The target was an HPt domain-containing protein from Roseibaca ekhonensis, possibly a single domain of it.

Target sequence: MVGPEHQMALLEQVRADLRRCSEVFDTSLERAPADRELPLLCSAAHEVKGLAATIGASGLVDIAKQVERACTDQDATALSLLLPDIAQRTGLTAQSIADMVQAT

Starting minibinder sequence: SESEAEELRRLQDFLLRFIEARARGEDLPEEFDELLDEYEEEARENGEDIFEYIIRRLKALRRR

This is the structural model for those sequences.
């Protein structure tokens, strides 16, 4: 069993990585669909998928999978529908972890 | 109350242990099997995943 300092460091790492991915999604939302960087979006979605699975956020896992698929398929319509949702969910998840760390 | 403080500690401990096990690619310790079943069932009943459920419960308990 690892000590509390390791557990908090792990939580902070997950929070920071989720925040970074959220910023990728937010930036993409500010661009026209044709200007989106699909490999960057796919990479961010893939990372969110793994992070969400680690914390038990299966709803976020499901959305991340859909974004990955939309990037692979170059489906701009699907991305326009999904990006607001994954951006919001990723950001809220990072904030929930931040709040938990501060309360501890 | 003591019951609410105990529940808060239990939820926090469970989430931390869950995340730690997943990060290591290991199973959650067997002693948490019943809690995992309980939390997954309660989350499903509320249309939530287990993370959402635990966070919601933590927030509710801390408001007191």

Every structure and binding outcome described here was computationally predicted rather than measured.

The variant carrying Glu20→Asn and Asp49→His was predicted to fall far short of the starting design, the current lead. Glu20, in the binder's first helix, had hydrogen-bonded to target Gln7 and the backbone of target Val2. Asp49, in a binder loop, had rested against target Ala57 and Ser58 and hydrogen-bonded to the backbone of Ser58 and Gly59. Both carboxylates were removed and no reliable complex emerged, so their separate contributions were unresolved.

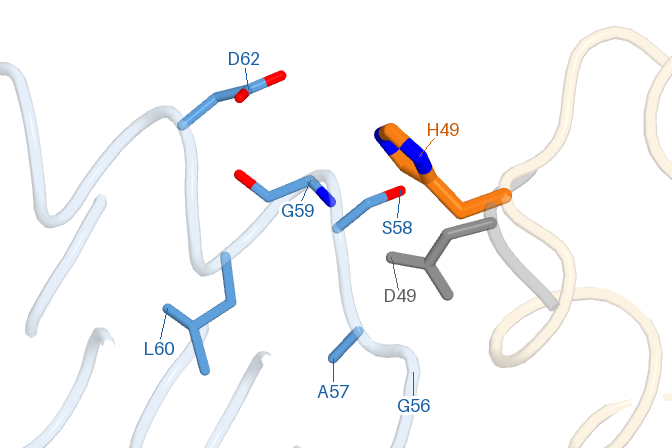
Asp49→His near target Ala57, Ser58 and Gly59, with the variant laid onto the earlier design's pose (old side chain gray, new one orange, target residues blue). Only one of the repeated predictions is pictured each time, with dashes for its possible hydrogen bonds; some don't hold up in repeat predictions, and the text doesn't count them.

In the model, Ala23→Lys made binding much weaker. Ala23, in the first helix, had lain against target Leu10, and the variant could not be placed with confidence. A long, positively charged side chain may have been a poor neighbour for that leucine.

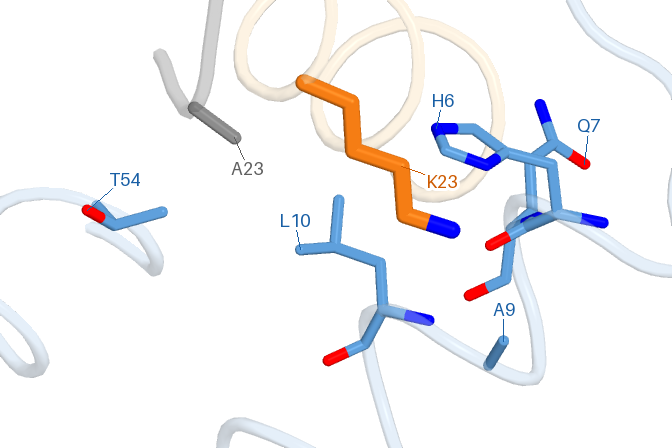
Ala23→Lys near target Gln7, Leu10 and Thr54, with the variant laid onto the earlier design's pose.

Predicted binding after Ile50→Val was far worse than that of the current lead. Ile50, in the binder's third helix, had touched Gly56 in a target loop. Valine is only one carbon smaller, yet no dependable binding mode remained, a loss that this modest contact did not readily explain.

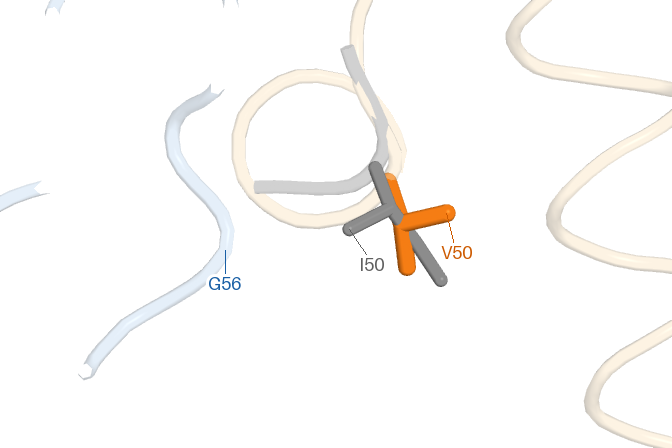
Ile50→Val beside target Gly56.

Phe18→Val with Ile50→Tyr was computed to underperform the current lead. Phe18, in the first helix, had covered target Ile55 and Gly56, whereas the shorter valine made no lasting contact. Tyr50 still reached target Gly56, but binder Arg22 lost its hydrogen bond to the backbone of target Ala53. Removing the ring at position 18 plausibly contributed, although neither substitution was isolated.

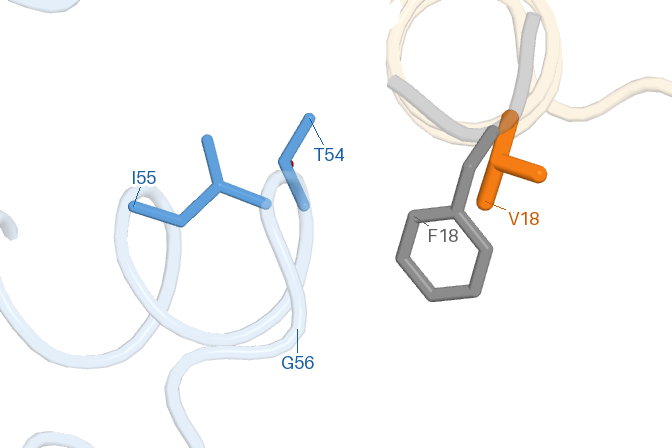
Phe18→Val near target Thr54, Ile55 and Gly56.

On this prediction, Arg17→Met with Ile50→Val would weaken binding greatly. Arg17, in the first helix, had only grazed target Met1 and Gln7, while Ile50 had met target Gly56. The resulting complex was too uncertain to interpret. Because Ile50→Val alone had done similar damage, the variant said little about methionine at position 17.

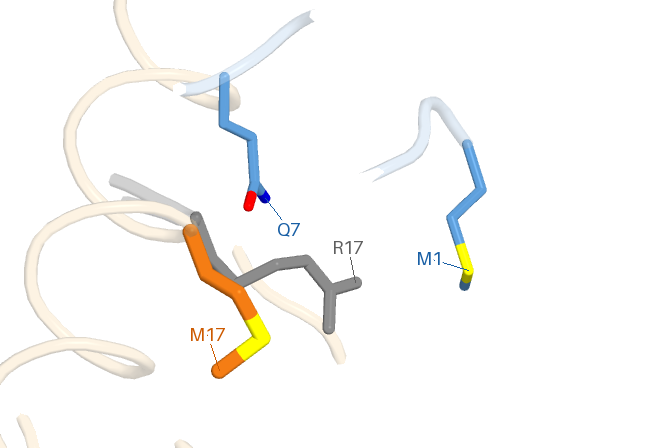
Arg17→Met near target Met1 and Gln7.

Modelled binding after Phe51→Leu was much poorer than that of the current lead. From the third helix, Phe51 had nestled among target Ile55, Ala57, Thr93, Ser96 and Ile97. Leucine preserved the hydrophobic character but gave no reliable complex, suggesting that this site needed the size and flat shape of the ring.

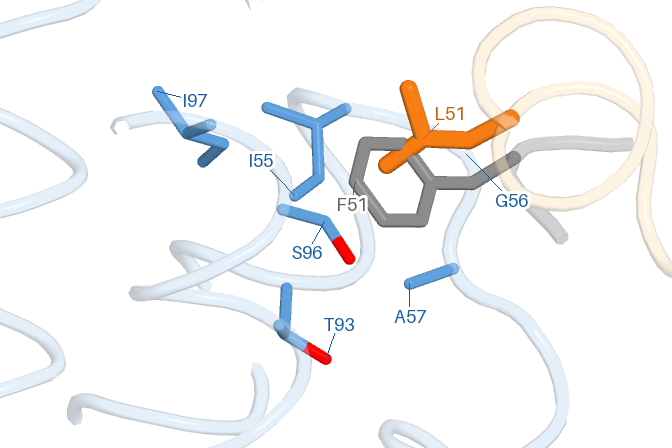
Phe51→Leu among target Ile55, Ala57, Thr93, Ser96 and Ile97.

The Phe18→Leu variant was predicted to trail the current lead by a wide margin. Where phenylalanine had pressed against target Ile55 and Gly56, leucine merely brushed them and target Thr54. An aromatic face probably suited the exposed backbone around a glycine better than a smaller aliphatic group did. The contacts did not explain why this variant fared worse than the one with Val18 and Tyr50.

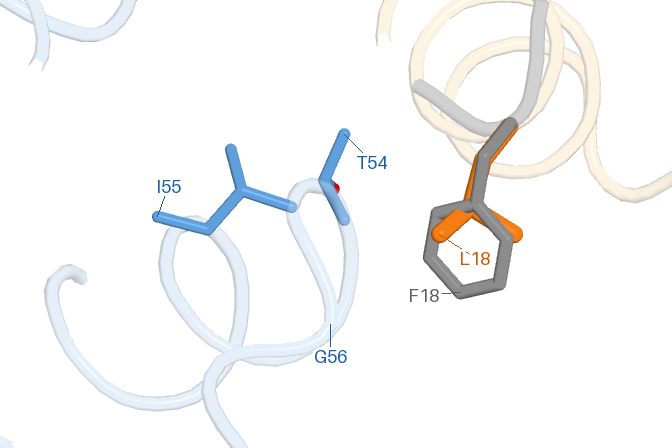
Phe18→Leu near target Thr54, Ile55 and Gly56.

According to the calculation, Glu20→Lys with Arg24→Glu would leave binding about the same, and the lead was retained. Lys20 lay against target Gln7 but lacked the glutamate's hydrogen bonds to Gln7 and Val2. Position 24, also in the first helix, went from a faint contact with target Val2 to nothing persistent. The Glu20 hydrogen bonds thus appeared dispensable, at least alongside this second charge reversal.

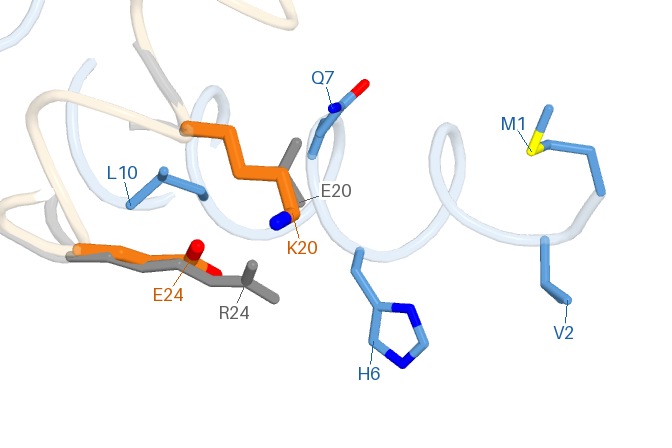
Glu20→Lys and Arg24→Glu near target Val2, Gln7 and Leu10.

Predicted binding after Ile50→Leu was better than that of the current lead, and the substitution was carried forward. Leucine touched target Gly56 more lightly than isoleucine had, so direct contact did not account for the gain. Unlike isoleucine and valine, leucine is not branched at the β-carbon, and it may have suited the binder's helix or internal packing better.

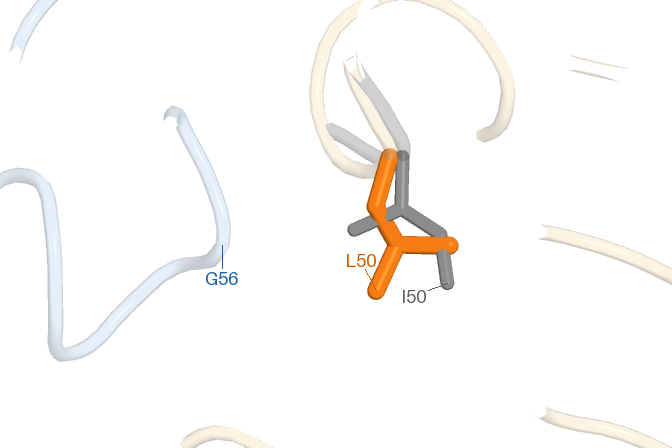
Ile50→Leu beside target Gly56.

The combination of Glu20→Tyr and Phe51→Met was computed to underperform the current lead severely. In that lead, Glu20 touched target Val2 and hydrogen-bonded to target Gln7, while Phe51 filled its site and made a backbone-to-backbone hydrogen bond with target Gly56. The variant had no trustworthy placement. Flexible methionine may have been an inadequate replacement for the ring, as leucine had been, but Tyr20 could also have contributed.

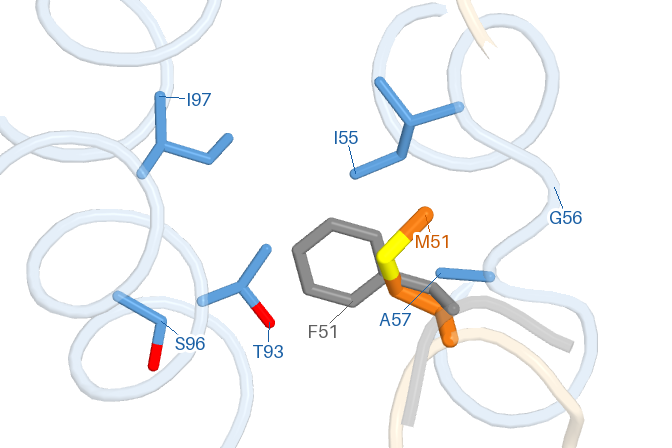
Phe51→Met among target Ile55, Gly56, Ala57, Thr93, Ser96 and Ile97.

On this prediction, Asp49→Glu with Phe51→Arg would make binding far weaker. Glutamate lengthened the side chain at a position that had hydrogen-bonded to the backbone of target Ser58 and Gly59. Arginine put a charge where the ring had met target Ile55 and Ile97. Either change could have been disruptive, and no credible complex was available to distinguish them.

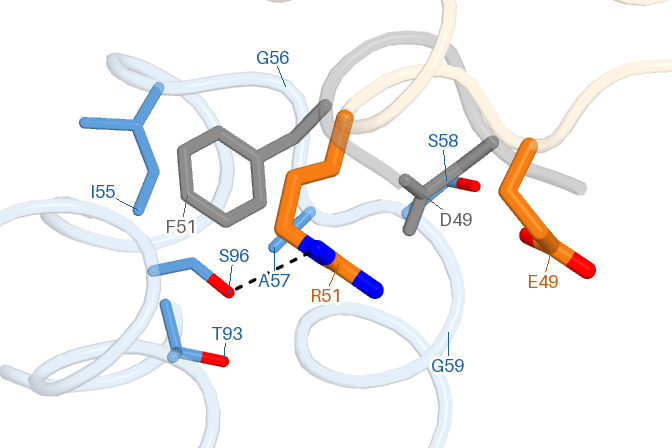
Phe51→Arg and Asp49→Glu near target Ile55, Ala57, Ser58, Gly59, Thr93 and Ser96.

Modelled binding after Arg17→Trp was on par with that of the current lead, which stayed in place. Tryptophan settled against target Gln7, which arginine had only skimmed, but binder Leu16 lost its contact with target Leu11. The added bulk seemed to trade one contact for another.

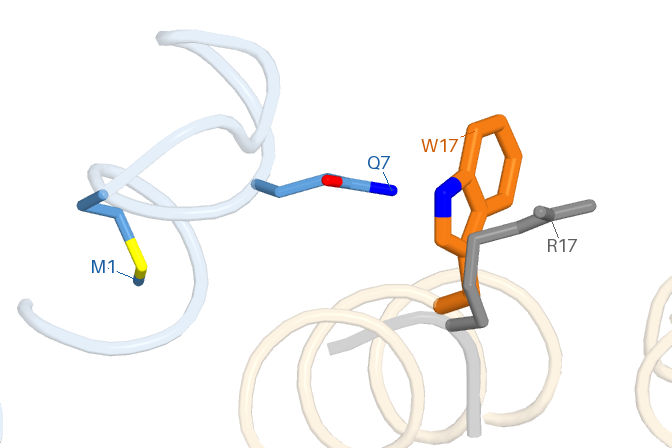
Arg17→Trp near target Met1 and Gln7.

The variant with Ile19→Val and Ile55→Met was predicted to outperform the current lead and replaced it. In the first helix, Ile19 had contacted target Leu10, Thr54 and Ile55, of which valine kept only Ile55. In the third helix, binder Met55 met target Ser96 and Met100, as its predecessor had. Binder Gln12 gained contact with target Met100 and Glu20 with target Leu10, while Leu16 and Ala23 lost target Leu11 and Leu10, respectively. These shifts suggested a small reseating of the binder, but neither substitution could be credited alone.

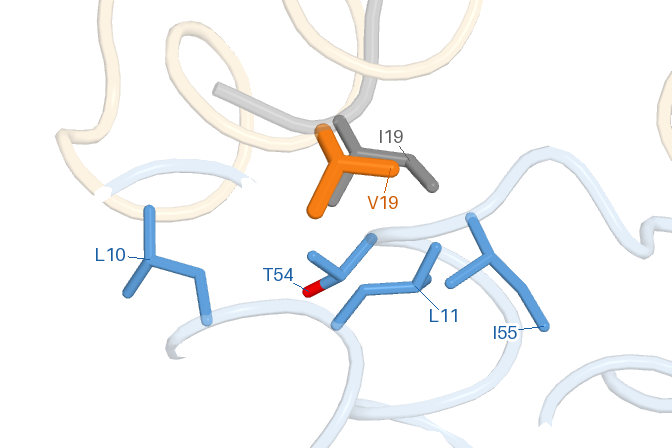
Ile19→Val near target Leu10, Leu11, Thr54 and Ile55.

In the model, Asp49→Ser with Glu52→Asp made binding weaker. Ser49 stayed against target Ala57 and Ser58 but lost the hydrogen bonds to the backbone of Ser58 and Gly59. In the third helix, shortening Glu52 broke a salt bridge with target Arg89. Binder Phe51 gained contact with target Gly56, apparently too little to offset the lost polar interactions.

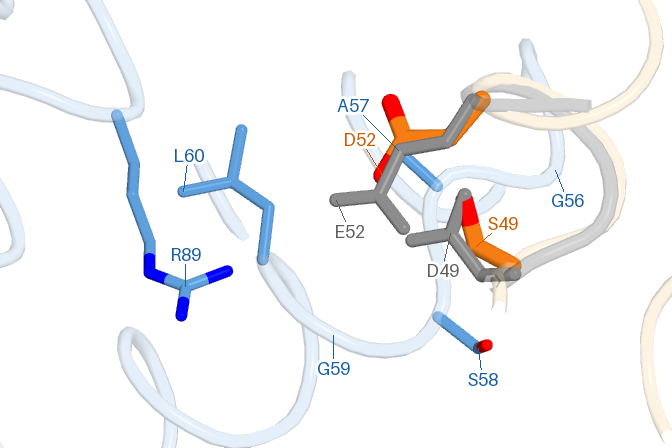
Asp49→Ser and Glu52→Asp near target Ala57, Ser58, Gly59 and Arg89.

Computed binding after Leu15→Phe and Arg17→Glu was better than that of the current lead, and both were carried forward. Leu15, in the first helix, had contacted target Met100, whereas phenylalanine also reached target Leu11 and Ile55. Glu17 replaced a glancing contact with a hydrogen bond to target Gln7. Binder Val19 picked up target Leu11 and Ala23 regained target Leu10, while Gln12 drew away from target Met100. Fuller coverage of the hydrophobic patch and the new hydrogen bond were both plausible sources of the gain.

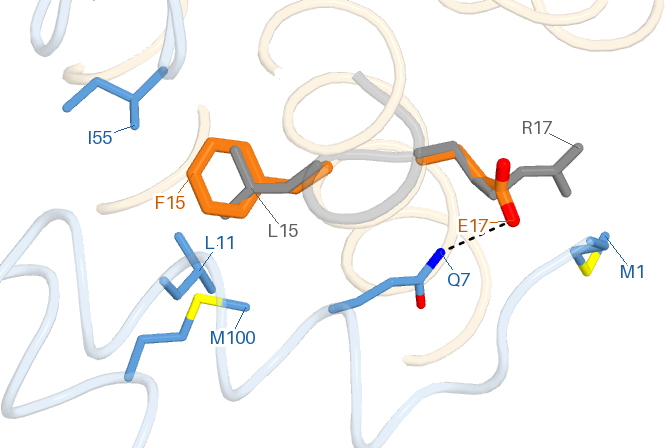
Leu15→Phe and Arg17→Glu near target Gln7, Leu11, Ile55 and Met100.

Val19→Tyr with Arg22→Ser was predicted to underperform the current lead. Tyrosine kept valine's contacts with target Leu11 and Ile55 and added Leu10, Val14 and Thr54. Ser22, in the first helix, still touched target Thr54 but lacked arginine's hydrogen bond to the backbone of target Ala53. Binder Glu20 bonded to the backbone of target Val2 again, while Glu17 lost its bond to target Gln7 and Ala23 left target Leu10. The ring may have displaced the helix, or the arginine may have been missed; broader contact was not enough.

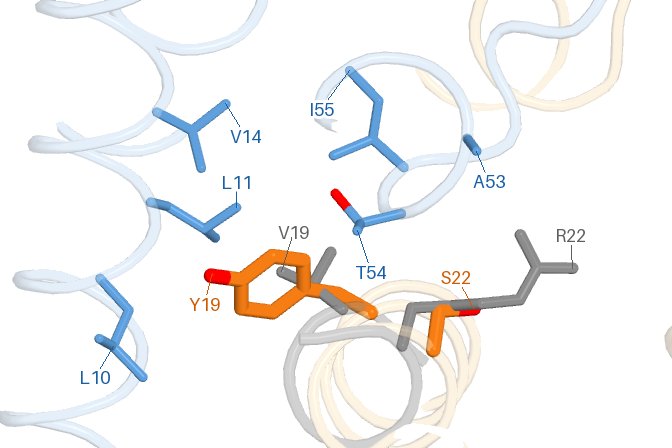
Val19→Tyr and Arg22→Ser near target Leu10, Leu11, Val14, Ala53, Thr54 and Ile55.

On this prediction, Gln12→Ser with Arg24→Val would make little difference to binding, and neither was adopted. In the first helix, Gln12 had grazed target Met100 and Thr104, and serine grazed only Met100. Val24 gave up a marginal contact with target Val2. Both positions appeared peripheral to the interface.

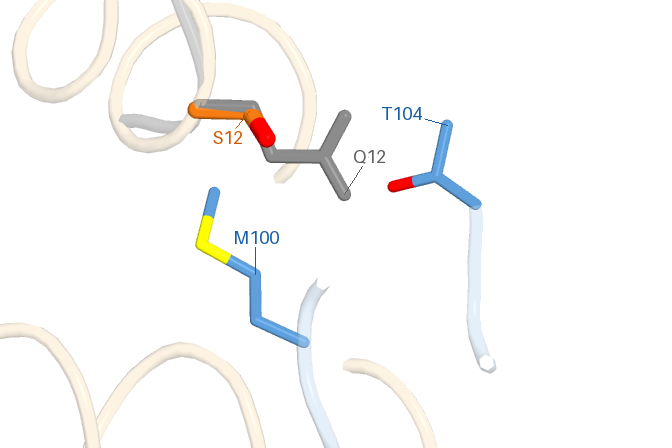
Gln12→Ser near target Met100 and Thr104.

Modelled binding after Ala23→Gln was comparable to that of the current lead, which was kept. Glutamine rested on target Leu10 just as alanine had. The position therefore had room for a longer neutral side chain, hinting that charge had been the difficulty with lysine, although that substitution was made in an earlier design.

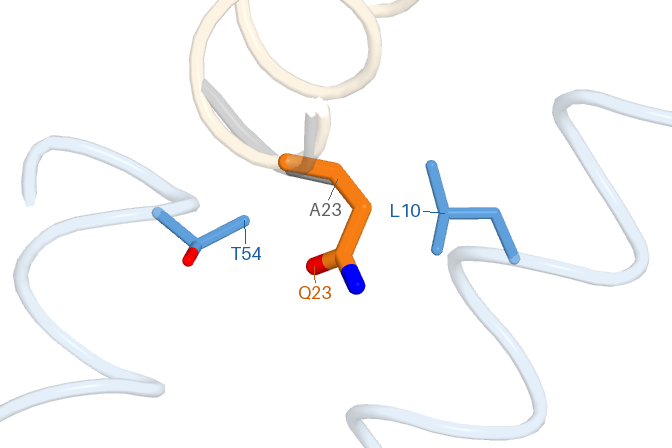
Ala23→Gln near target Leu10 and Thr54.

The variant carrying Asp49→His and Glu52→Pro was computed to fall well below the current lead. His49 touched only target Gly59, losing aspartate's backbone hydrogen bonds and its contacts with target Ala57 and Ser58. Position 52 had no stable target contact in this lead or in the variant, but proline could have distorted the third helix. Either effect might have caused the decline.

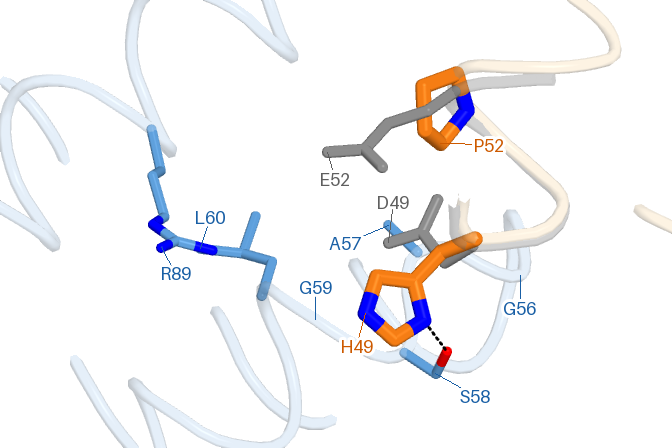
Asp49→His and Glu52→Pro near target Ala57, Ser58, Gly59 and Arg89.

The best design overall combined Leu15→Phe, Arg17→Glu, Ile19→Val, Ile50→Leu and Ile55→Met. It was predicted to bind far better than the starting design, and its interface was modelled with confidence.

Final minibinder sequence: SESEAEELRRLQDFFLEFVEARARGEDLPEEFDELLDEYEEEARENGEDLFEYIMRRLKALRRR

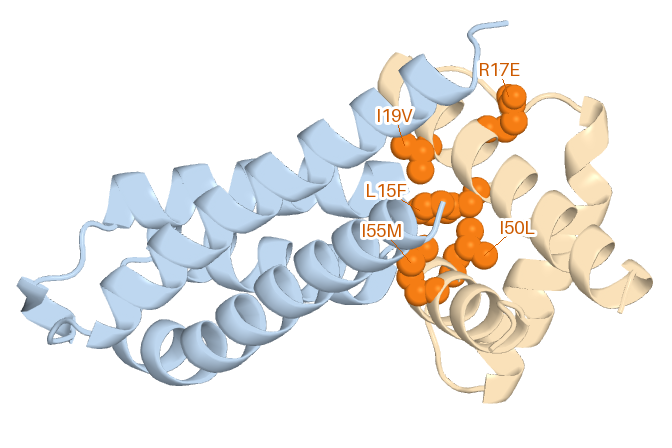
The whole final complex, with the target in pale blue, the binder in pale orange and the side chains that differ from the start as orange spheres.

Taken together, the predictions favored a hydrophobic interface built around aromatic side chains. Binder Phe51 sat among target Ile55, Ala57, Thr93, Ser96 and Ile97, and Phe18 covered target Ile55 and Gly56; every variant replacing either ring scored worse. Phe15, introduced together with Glu17, spanned target Leu11, Ile55 and Met100. Around these rings, the preferred design placed Leu16 against target Gln7, Met8 and Leu11, a compact Val19 against target Leu11 and Ile55, and Met55 and Leu58 against target Met100. Leucine was the best residue tried at binder position 50, despite its slight contact with the target.

Among polar groups, the predictions favored Asp49 at the backbone of target Ser58 and Gly59, where a short carboxylate suits the start of a helix. They also favored keeping Arg22 at the backbone of target Ala53 and Glu17 at target Gln7, though all three preferences rested on paired substitutions. Binder positions 12 and 24 tolerated change, position 20 accepted lysine alongside Glu24, and position 23 accepted alanine or glutamine. The clearest choices to avoid were leucine in place of the rings at 18 and 51, valine at 50 and lysine at 23, with more tentative evidence against tyrosine at 19 and proline at 52.